The target was a C2H2-type zinc finger from Strongyloidea.

Target sequence: MDDSFHPRYFRTHTNERPYQCTHCDKKFTDSSTLTKHLRTHTGQKPYGCEVCFMRFTQSGNLHRHMKTHKNL

Starting binder: SLIRKMRRYLRLNRRYDELANELDENPDLSPAERARIERELAEMEREVLDIIRQDPSVGLLNQRYYRIIVAAQGPGGEYSYDGAERFAERLQ

In silico complex, binder last:
Amino acid sequence: MDDSFHPRYFRTHTNERPYQCTHCDKKFTDSSTLTKHLRTHTGQKPYGCEVCFMRFTQSGNLHRHMKTHKNL
Amino acid sequence: SLIRKMRRYLRLNRRYDELANELDENPDLSPAERARIERELAEMEREVLDIIRQDPSVGLLNQRYYRIIVAAQGPGGEYSYDGAERFAERLQ
């Protein structure tokens, strides 16, 4: 097994989390996840439901939530 | 009371968003842990919908507060659940 030829495998296999939040102790494997996480500290909730008006830090959370409204 | 329902709605929204973020942020979750979180999210969805059905003004107050934040700070403005709660308290 040669981890040097498979950077994605090497990173996940070693379980490294080089991206640390400056506001809490959480660490992440990639920068995009850290960026989304930082919204939990800044108060930014840019995604809102047009039915019940809940607000979310990530678009995926809104999409999951909106599935429940399709059956109403 | 309206403020009691508003507090519960906001607590559910905060918890939902935090727990759903865990699904995205933690690659080490086992299938069992992931399933437990998804069941908890579904329960919170049902509880929010019950609150909104009983008193739709709860969601509308949250939207009204967000619009105030957007008017003052733009669409990326600092919305907080505590701020929304205090806004609702002033109307009671």

Every structure and effect described here was computed, and none was confirmed by experiment.

D17T, G59W and Y66V presumably made the binder far inferior to the parent sequence. In helix 1, Asp17 had hydrogen-bonded to target Thr57 and Asn61. In helix 3, Tyr66 had packed against and hydrogen-bonded to target Arg55, while Gly59 was peripheral. The mutant had no reliable pose, so the cause remained open.

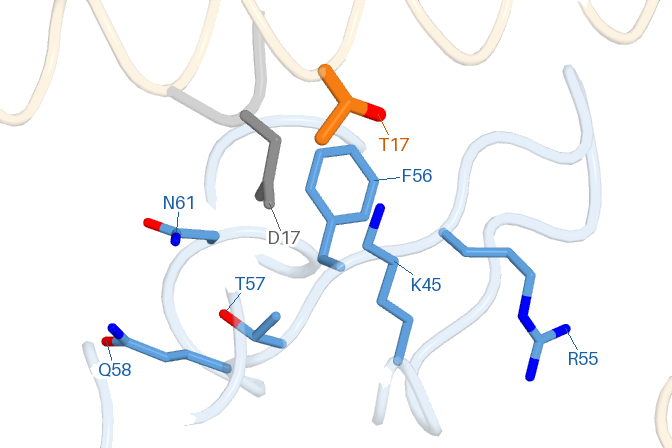
D17T near target Phe56, Thr57 and Asn61, with the old side chain gray, the new one orange and target residues blue. These views use one predicted model apiece and draw its polar contacts as dashes; the description keeps to bonds found in a majority of the models.

The predicted affinity conferred by A20P, P27Y and Y66D trailed far behind the parent's. Ala20 had rested on target Asn61, and loop residue Pro27 had grazed target Arg17. No dependable complex emerged. Proline may have distorted helix 1, and aspartate lacked Tyr66's ring.

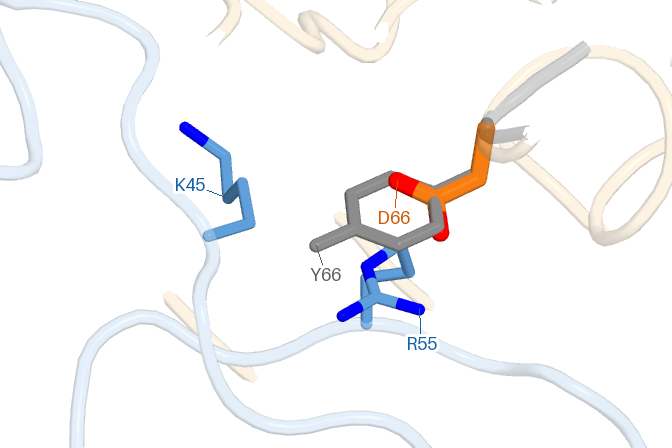
Y66D overlaid on the parent's pose, near target Lys45 and Arg55.

Taken together, D17L and E22F appeared to disfavor predicted binding. Leu17 packed on target Lys45 and Phe56 but could not reproduce aspartate's hydrogen bonds. Phe22, also in helix 1, gave up a salt bridge to target Lys26 for no lasting contact. These polar partners seemed poorly served by hydrophobic side chains.

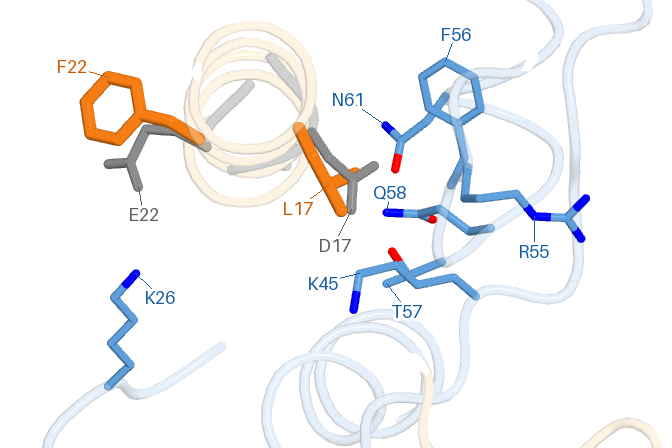
D17L and E22F with target Lys26, Lys45, Phe56, Thr57 and Asn61.

In predicted binding, D24E with E45F was neither a gain nor a loss, and the parent sequence stayed. The longer Glu24, in helix 1, formed a salt bridge with target Arg64. Phe45, in helix 2, traded hydrogen bonds to target His65 and Thr68 for broader packing that reached His69 and Leu72. The changes may have offset each other.

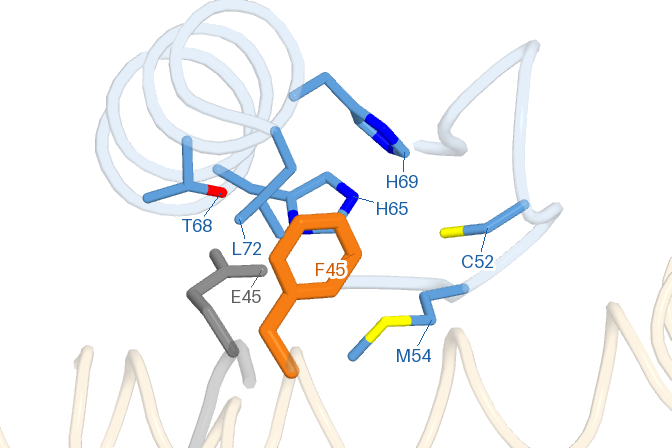
E45F with target His65, Thr68, His69 and Leu72.

Next came D24N and I52W, giving a predicted tighter binder that became the parent sequence. Asp24 had hardly engaged the target, whereas Asn24 hydrogen-bonded to its Gln58 and Asn61, plausibly because an amide both donates and accepts. In helix 2, Ile52 had only brushed target Cys52, while the larger Trp52 packed on Val51 and Cys52. Either mutation could have been responsible.

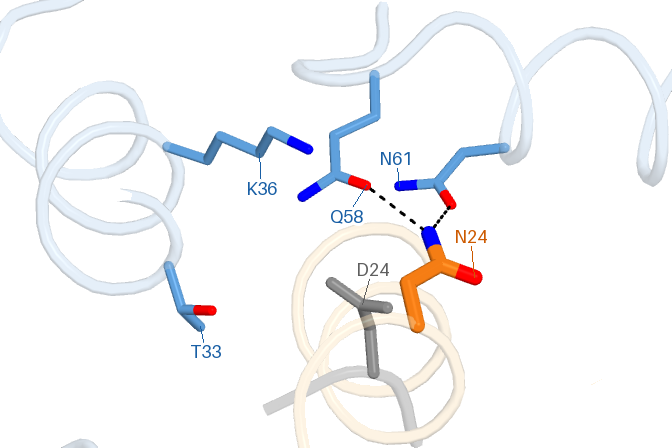
D24N with target Gln58 and Asn61.

Introducing L60F, N62D, Y66Q and E78D sharply lowered predicted affinity. Helix 3 loosened its hold: Phe60 lost leucine's packing on target Phe53, Asp62 lost asparagine's hydrogen bond to the Phe53 backbone, and Gln66 scarcely reached target Arg55. Loop residue 78 had been marginal already. Aspartate's inability to donate a hydrogen bond and the missing tyrosine ring were both plausible causes.

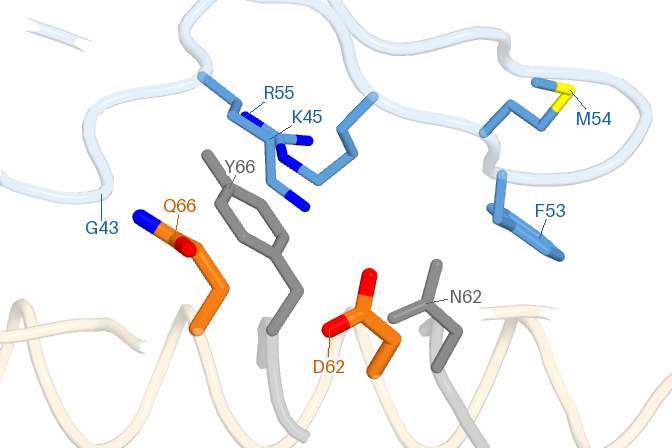
Y66Q and N62D with target Lys45, Phe53 and Arg55.

N13D, E33R, E45S and I68S presumably made the binder superior to the parent sequence, and all were carried forward. Asp13, in helix 1, kept its contacts with target Met54 and the Arg55 backbone. The small Ser45 still hydrogen-bonded to target His65 and packed on Thr68. Binder positions 33 and 68 made no lasting target contact. Elsewhere, binder Asp17 and Glu25 gained salt bridges to target Lys45 and Lys26, respectively, which may have helped, though no single mutation could be credited.

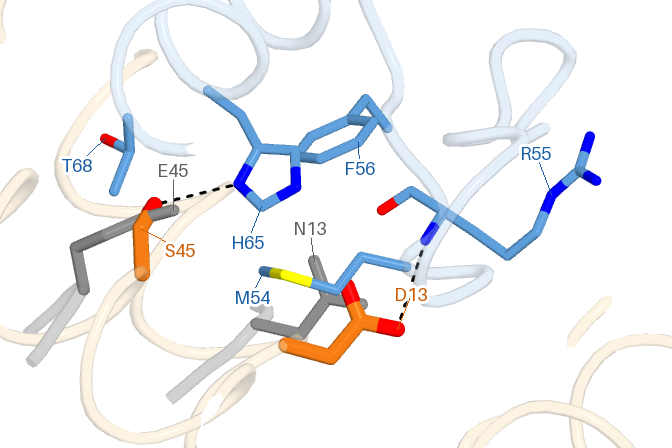
E45S and N13D with target Met54, Arg55, His65 and Thr68.

The computed affinity conferred by D17N and Y66H fell far below the parent's. Asn17 bonded to the target backbone but lost the salt bridge to Lys45 and the side-chain bonds to Thr57 and Asn61. His66 still packed on target Arg55, without tyrosine's hydrogen bond. Even close analogues seemed inadequate, at least in combination.

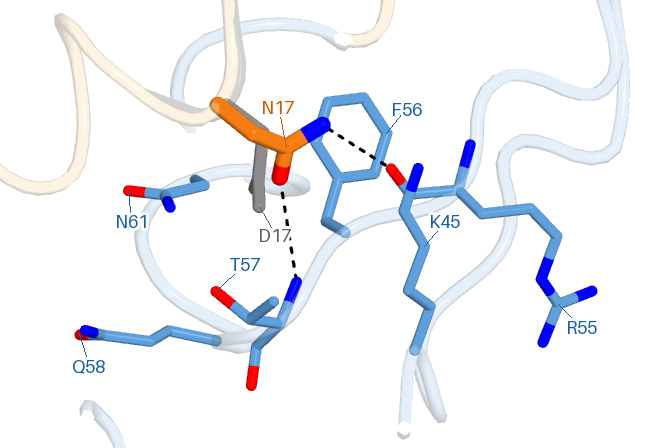
D17N with target Lys45, Arg55, Thr57 and Asn61.

As a set, L12A, V48A and L49M appeared binding-neutral in the prediction and were not kept. Position 12 in helix 1 remained at the fringe of target Met54, and Ala48 in helix 2 still packed on that residue. Met49 exchanged target Cys52 and Leu72 for His65 while keeping Thr68 and His69. This patch apparently tolerated different nonpolar shapes.

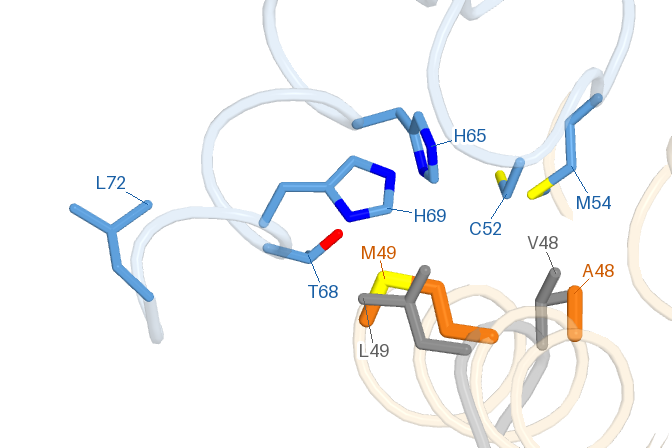
L49M and V48A with target Cys52, Met54, His65, Thr68, His69 and Leu72.

In predicted binding, N24K with Q63N was a long step backward. Asn24 had bonded to target Gln58 and Asn61, and Gln63 in helix 3 had packed on target Phe53. The mutant could not be placed reliably. Lysine near target Arg64 may have been repelled, or the shorter Asn63 may have fallen short of Phe53.

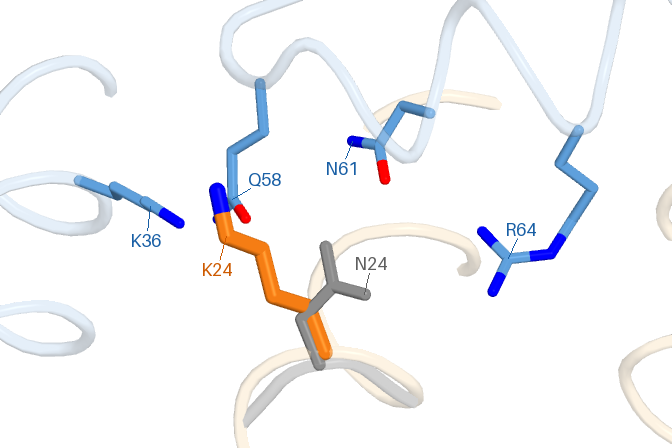
N24K overlaid on the parent's pose, near target Lys36, Gln58, Asn61 and Arg64.

The mutant carrying D17N, Q63W, Y66D and E78Q was predicted to be a much looser binder. It had no trustworthy pose from which to read contacts. It again removed the Asp17 charge that paired with target Lys45 and the Tyr66 ring that lay on target Arg55, although the bulky Trp63 could also have interfered.

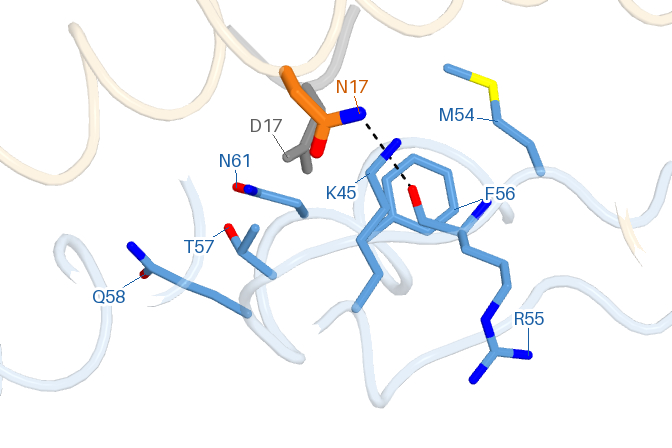
D17N near target Lys45, Phe56, Thr57 and Asn61.

Introducing L12I, L23N and N24A lowered predicted affinity. Binder positions 12 and 23 were peripheral before and after. Ala24, with no polar group, lost the hydrogen bonds to target Gln58 and Asn61, the likeliest explanation. Neighboring Glu25 also lost its bonds to target Lys26 and His37.

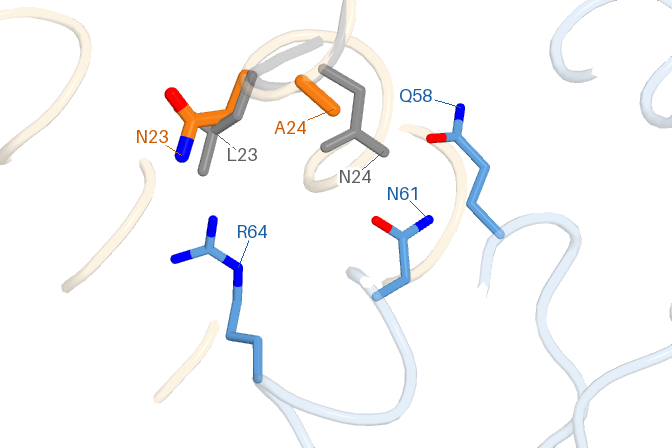
N24A and L23N with target Gln58, Asn61 and Arg64.

L60E and G77L presumably left the binder inferior to the parent sequence. Glu60 packed on target Phe53, which Leu60 only skimmed in this parent, and loop residue Leu77 remained marginal. These contacts did not explain the decline, though binder Asp13 replaced Asp17 as the partner of target Lys45, and binder Tyr79 left target Arg55.

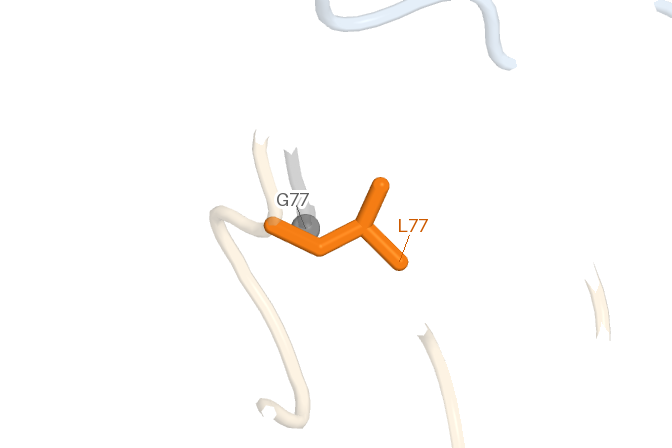
G77L, with no target residue close enough to be drawn.

The predicted affinity conferred by A20G, L49M and W52V exceeded the parent's, and this mutant took its place. Gly20 gave up alanine's packing on target Asn61, while binder Tyr16 and Asp17 gained contacts there, perhaps because removing the methyl group made room. Met49 lay against target Val51, His69 and Leu72. Val52 kept only target Cys52, suggesting that tryptophan's bulk was dispensable. The individual contributions remained unresolved.

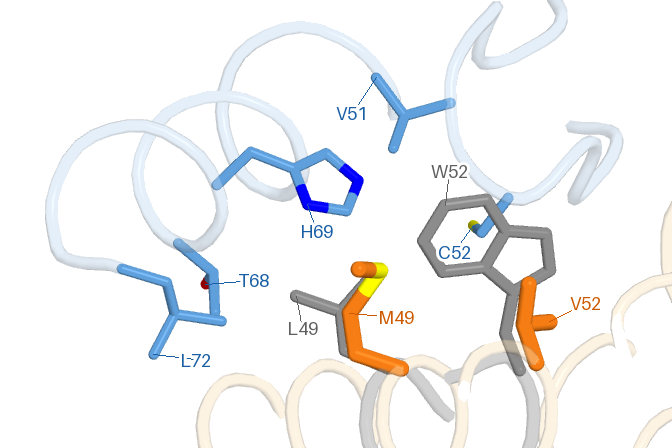
L49M and W52V with target Val51, Cys52, His69 and Leu72.

Together, G76A, E78D and Y81F appeared to disfavor predicted binding. Loop positions 76 and 78 stayed on the edge of target Thr42 to Gln44. Phe81, in helix 4, lacked the hydroxyl that had bonded to target Lys45, and binder Asp17 lost its salt bridge to the same lysine. The hydroxyl may have helped hold Lys45 in place.

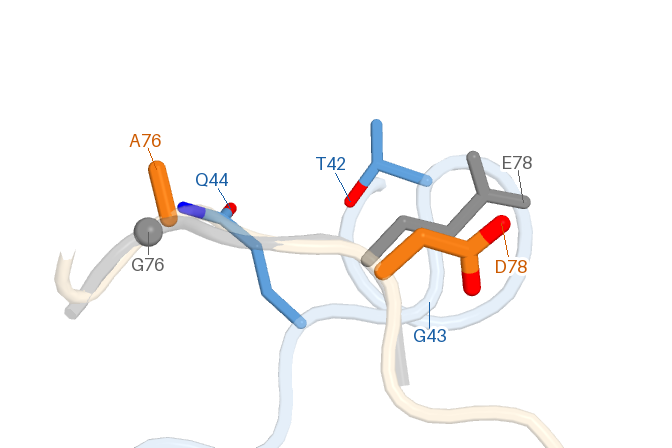
E78D and G76A with target Thr42, Gly43 and Gln44.

N26D with S57A was neither an advance nor a setback in predicted binding, and was not retained. Loop residue Asp26 turned a hydrogen bond with target Arg17 into a salt bridge, while binder position 57 stayed clear of the target. The charge may have added little because binder Asp28 already paired with that arginine.

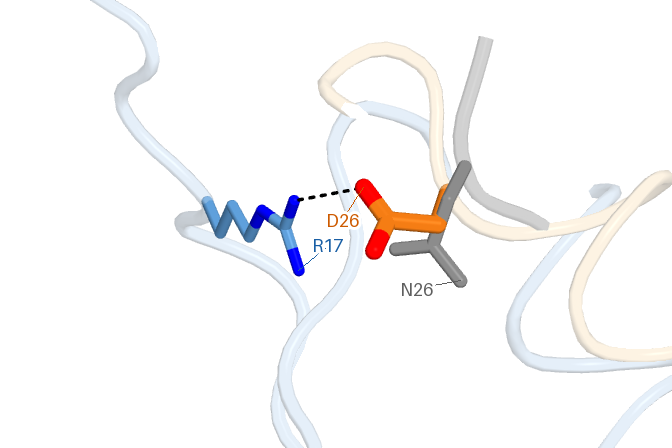
N26D with target Arg17.

Combining Y16T and Q63I gave a predicted looser binder than the parent sequence. Tyr16 in helix 1 had spanned target Met54, Phe56, Asn61 and His65, hydrogen-bonding to the His65 backbone. The short Thr16 reached only Met54 and Phe56, which probably mattered. Ile63 still packed on target Phe53, although binder Leu60 no longer did.

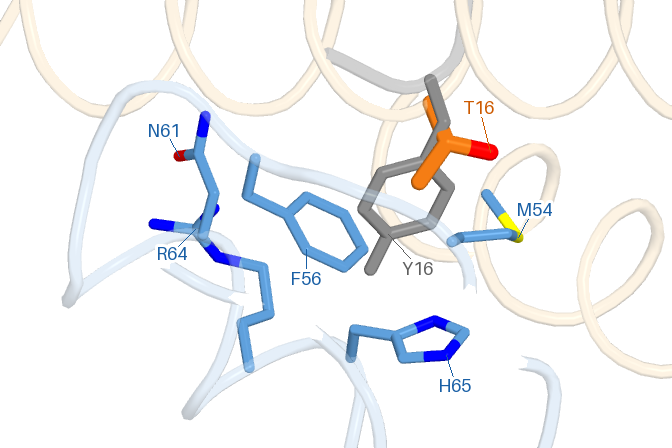
Y16T with target Met54, Phe56, Asn61 and His65.

Introducing D28A, S45A, G77D and E78L greatly lowered predicted affinity. Ala28 lost the salt bridge to target Arg17, and Ala45 kept its packing on target Thr68 but lost the hydrogen bond to His65. Asp77 made no lasting contact, while Leu78 packed on target Thr42. Binder Tyr16 also lost its Asn61 packing and His65 backbone bond. The missing polar contacts probably outweighed the new packing.

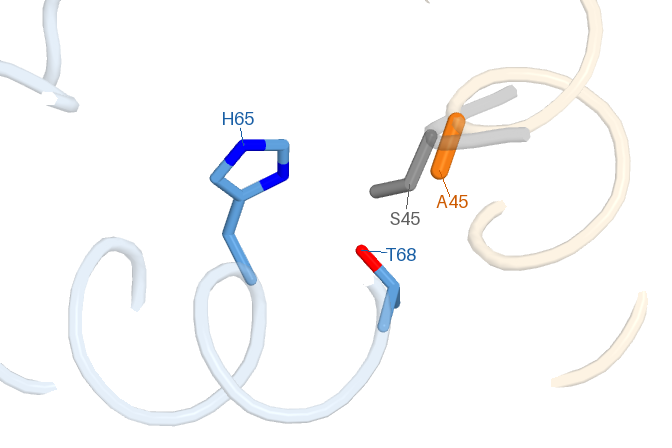
S45A with target His65 and Thr68.

The best design overall was the mutant that added A20G, L49M and W52V. Relative to the start it carried N13D, A20G, D24N, E33R, E45S, L49M, I52V and I68S, and it was predicted to bind far better, with a confidently modelled interface.

Final binder: SLIRKMRRYLRLDRRYDELGNELNENPDLSPARRARIERELAEMSREVMDIVRQDPSVGLLNQRYYRSIVAAQGPGGEYSYDGAERFAERLQ

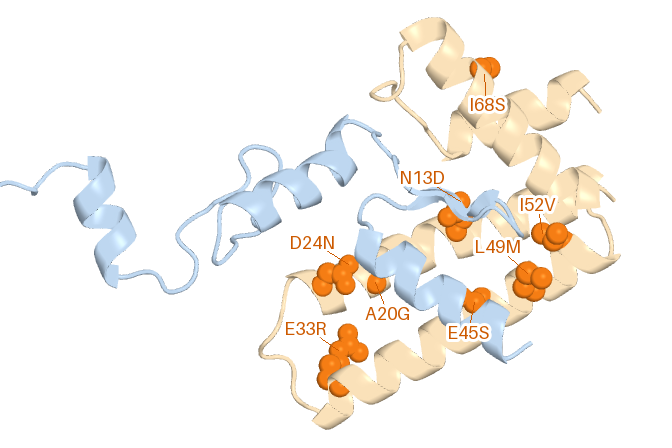
The final complex, with the target pale blue, the binder pale orange and side chains differing from the start as orange spheres.

The predictions favored a binder whose helix 1 followed the target from Cys52 to His65. That meant tyrosines at binder positions 9 and 16 to cover target Met54 and bond to the backbone, Asp17 to engage target Lys45, Thr57 and Asn61, and the amides of Asn21 and Asn24 to meet target Gln58 and Asn61. Glycine or alanine fitted at position 20. In helix 2, Ser45 suited target His65, and nonpolar residues at 48, 49 and 52 covered target Val51, Cys52, Met54, His69 and Leu72 without needing great bulk. The predictions also favored retaining Leu60, Asn62 and Gln63 around target Phe53, Tyr66 on target Arg55, Tyr79 and Tyr81 at target Lys45, and Asp28 opposite target Arg17.

The clearest things to avoid were replacements of binder Asp17 or Tyr66, since every such mutant fared worse, though always alongside other mutations. Proline at 20, lysine or alanine at 24, a shortened side chain at 16 and changes to the loop at 76 to 78 likewise appeared only in mutants predicted to bind more weakly.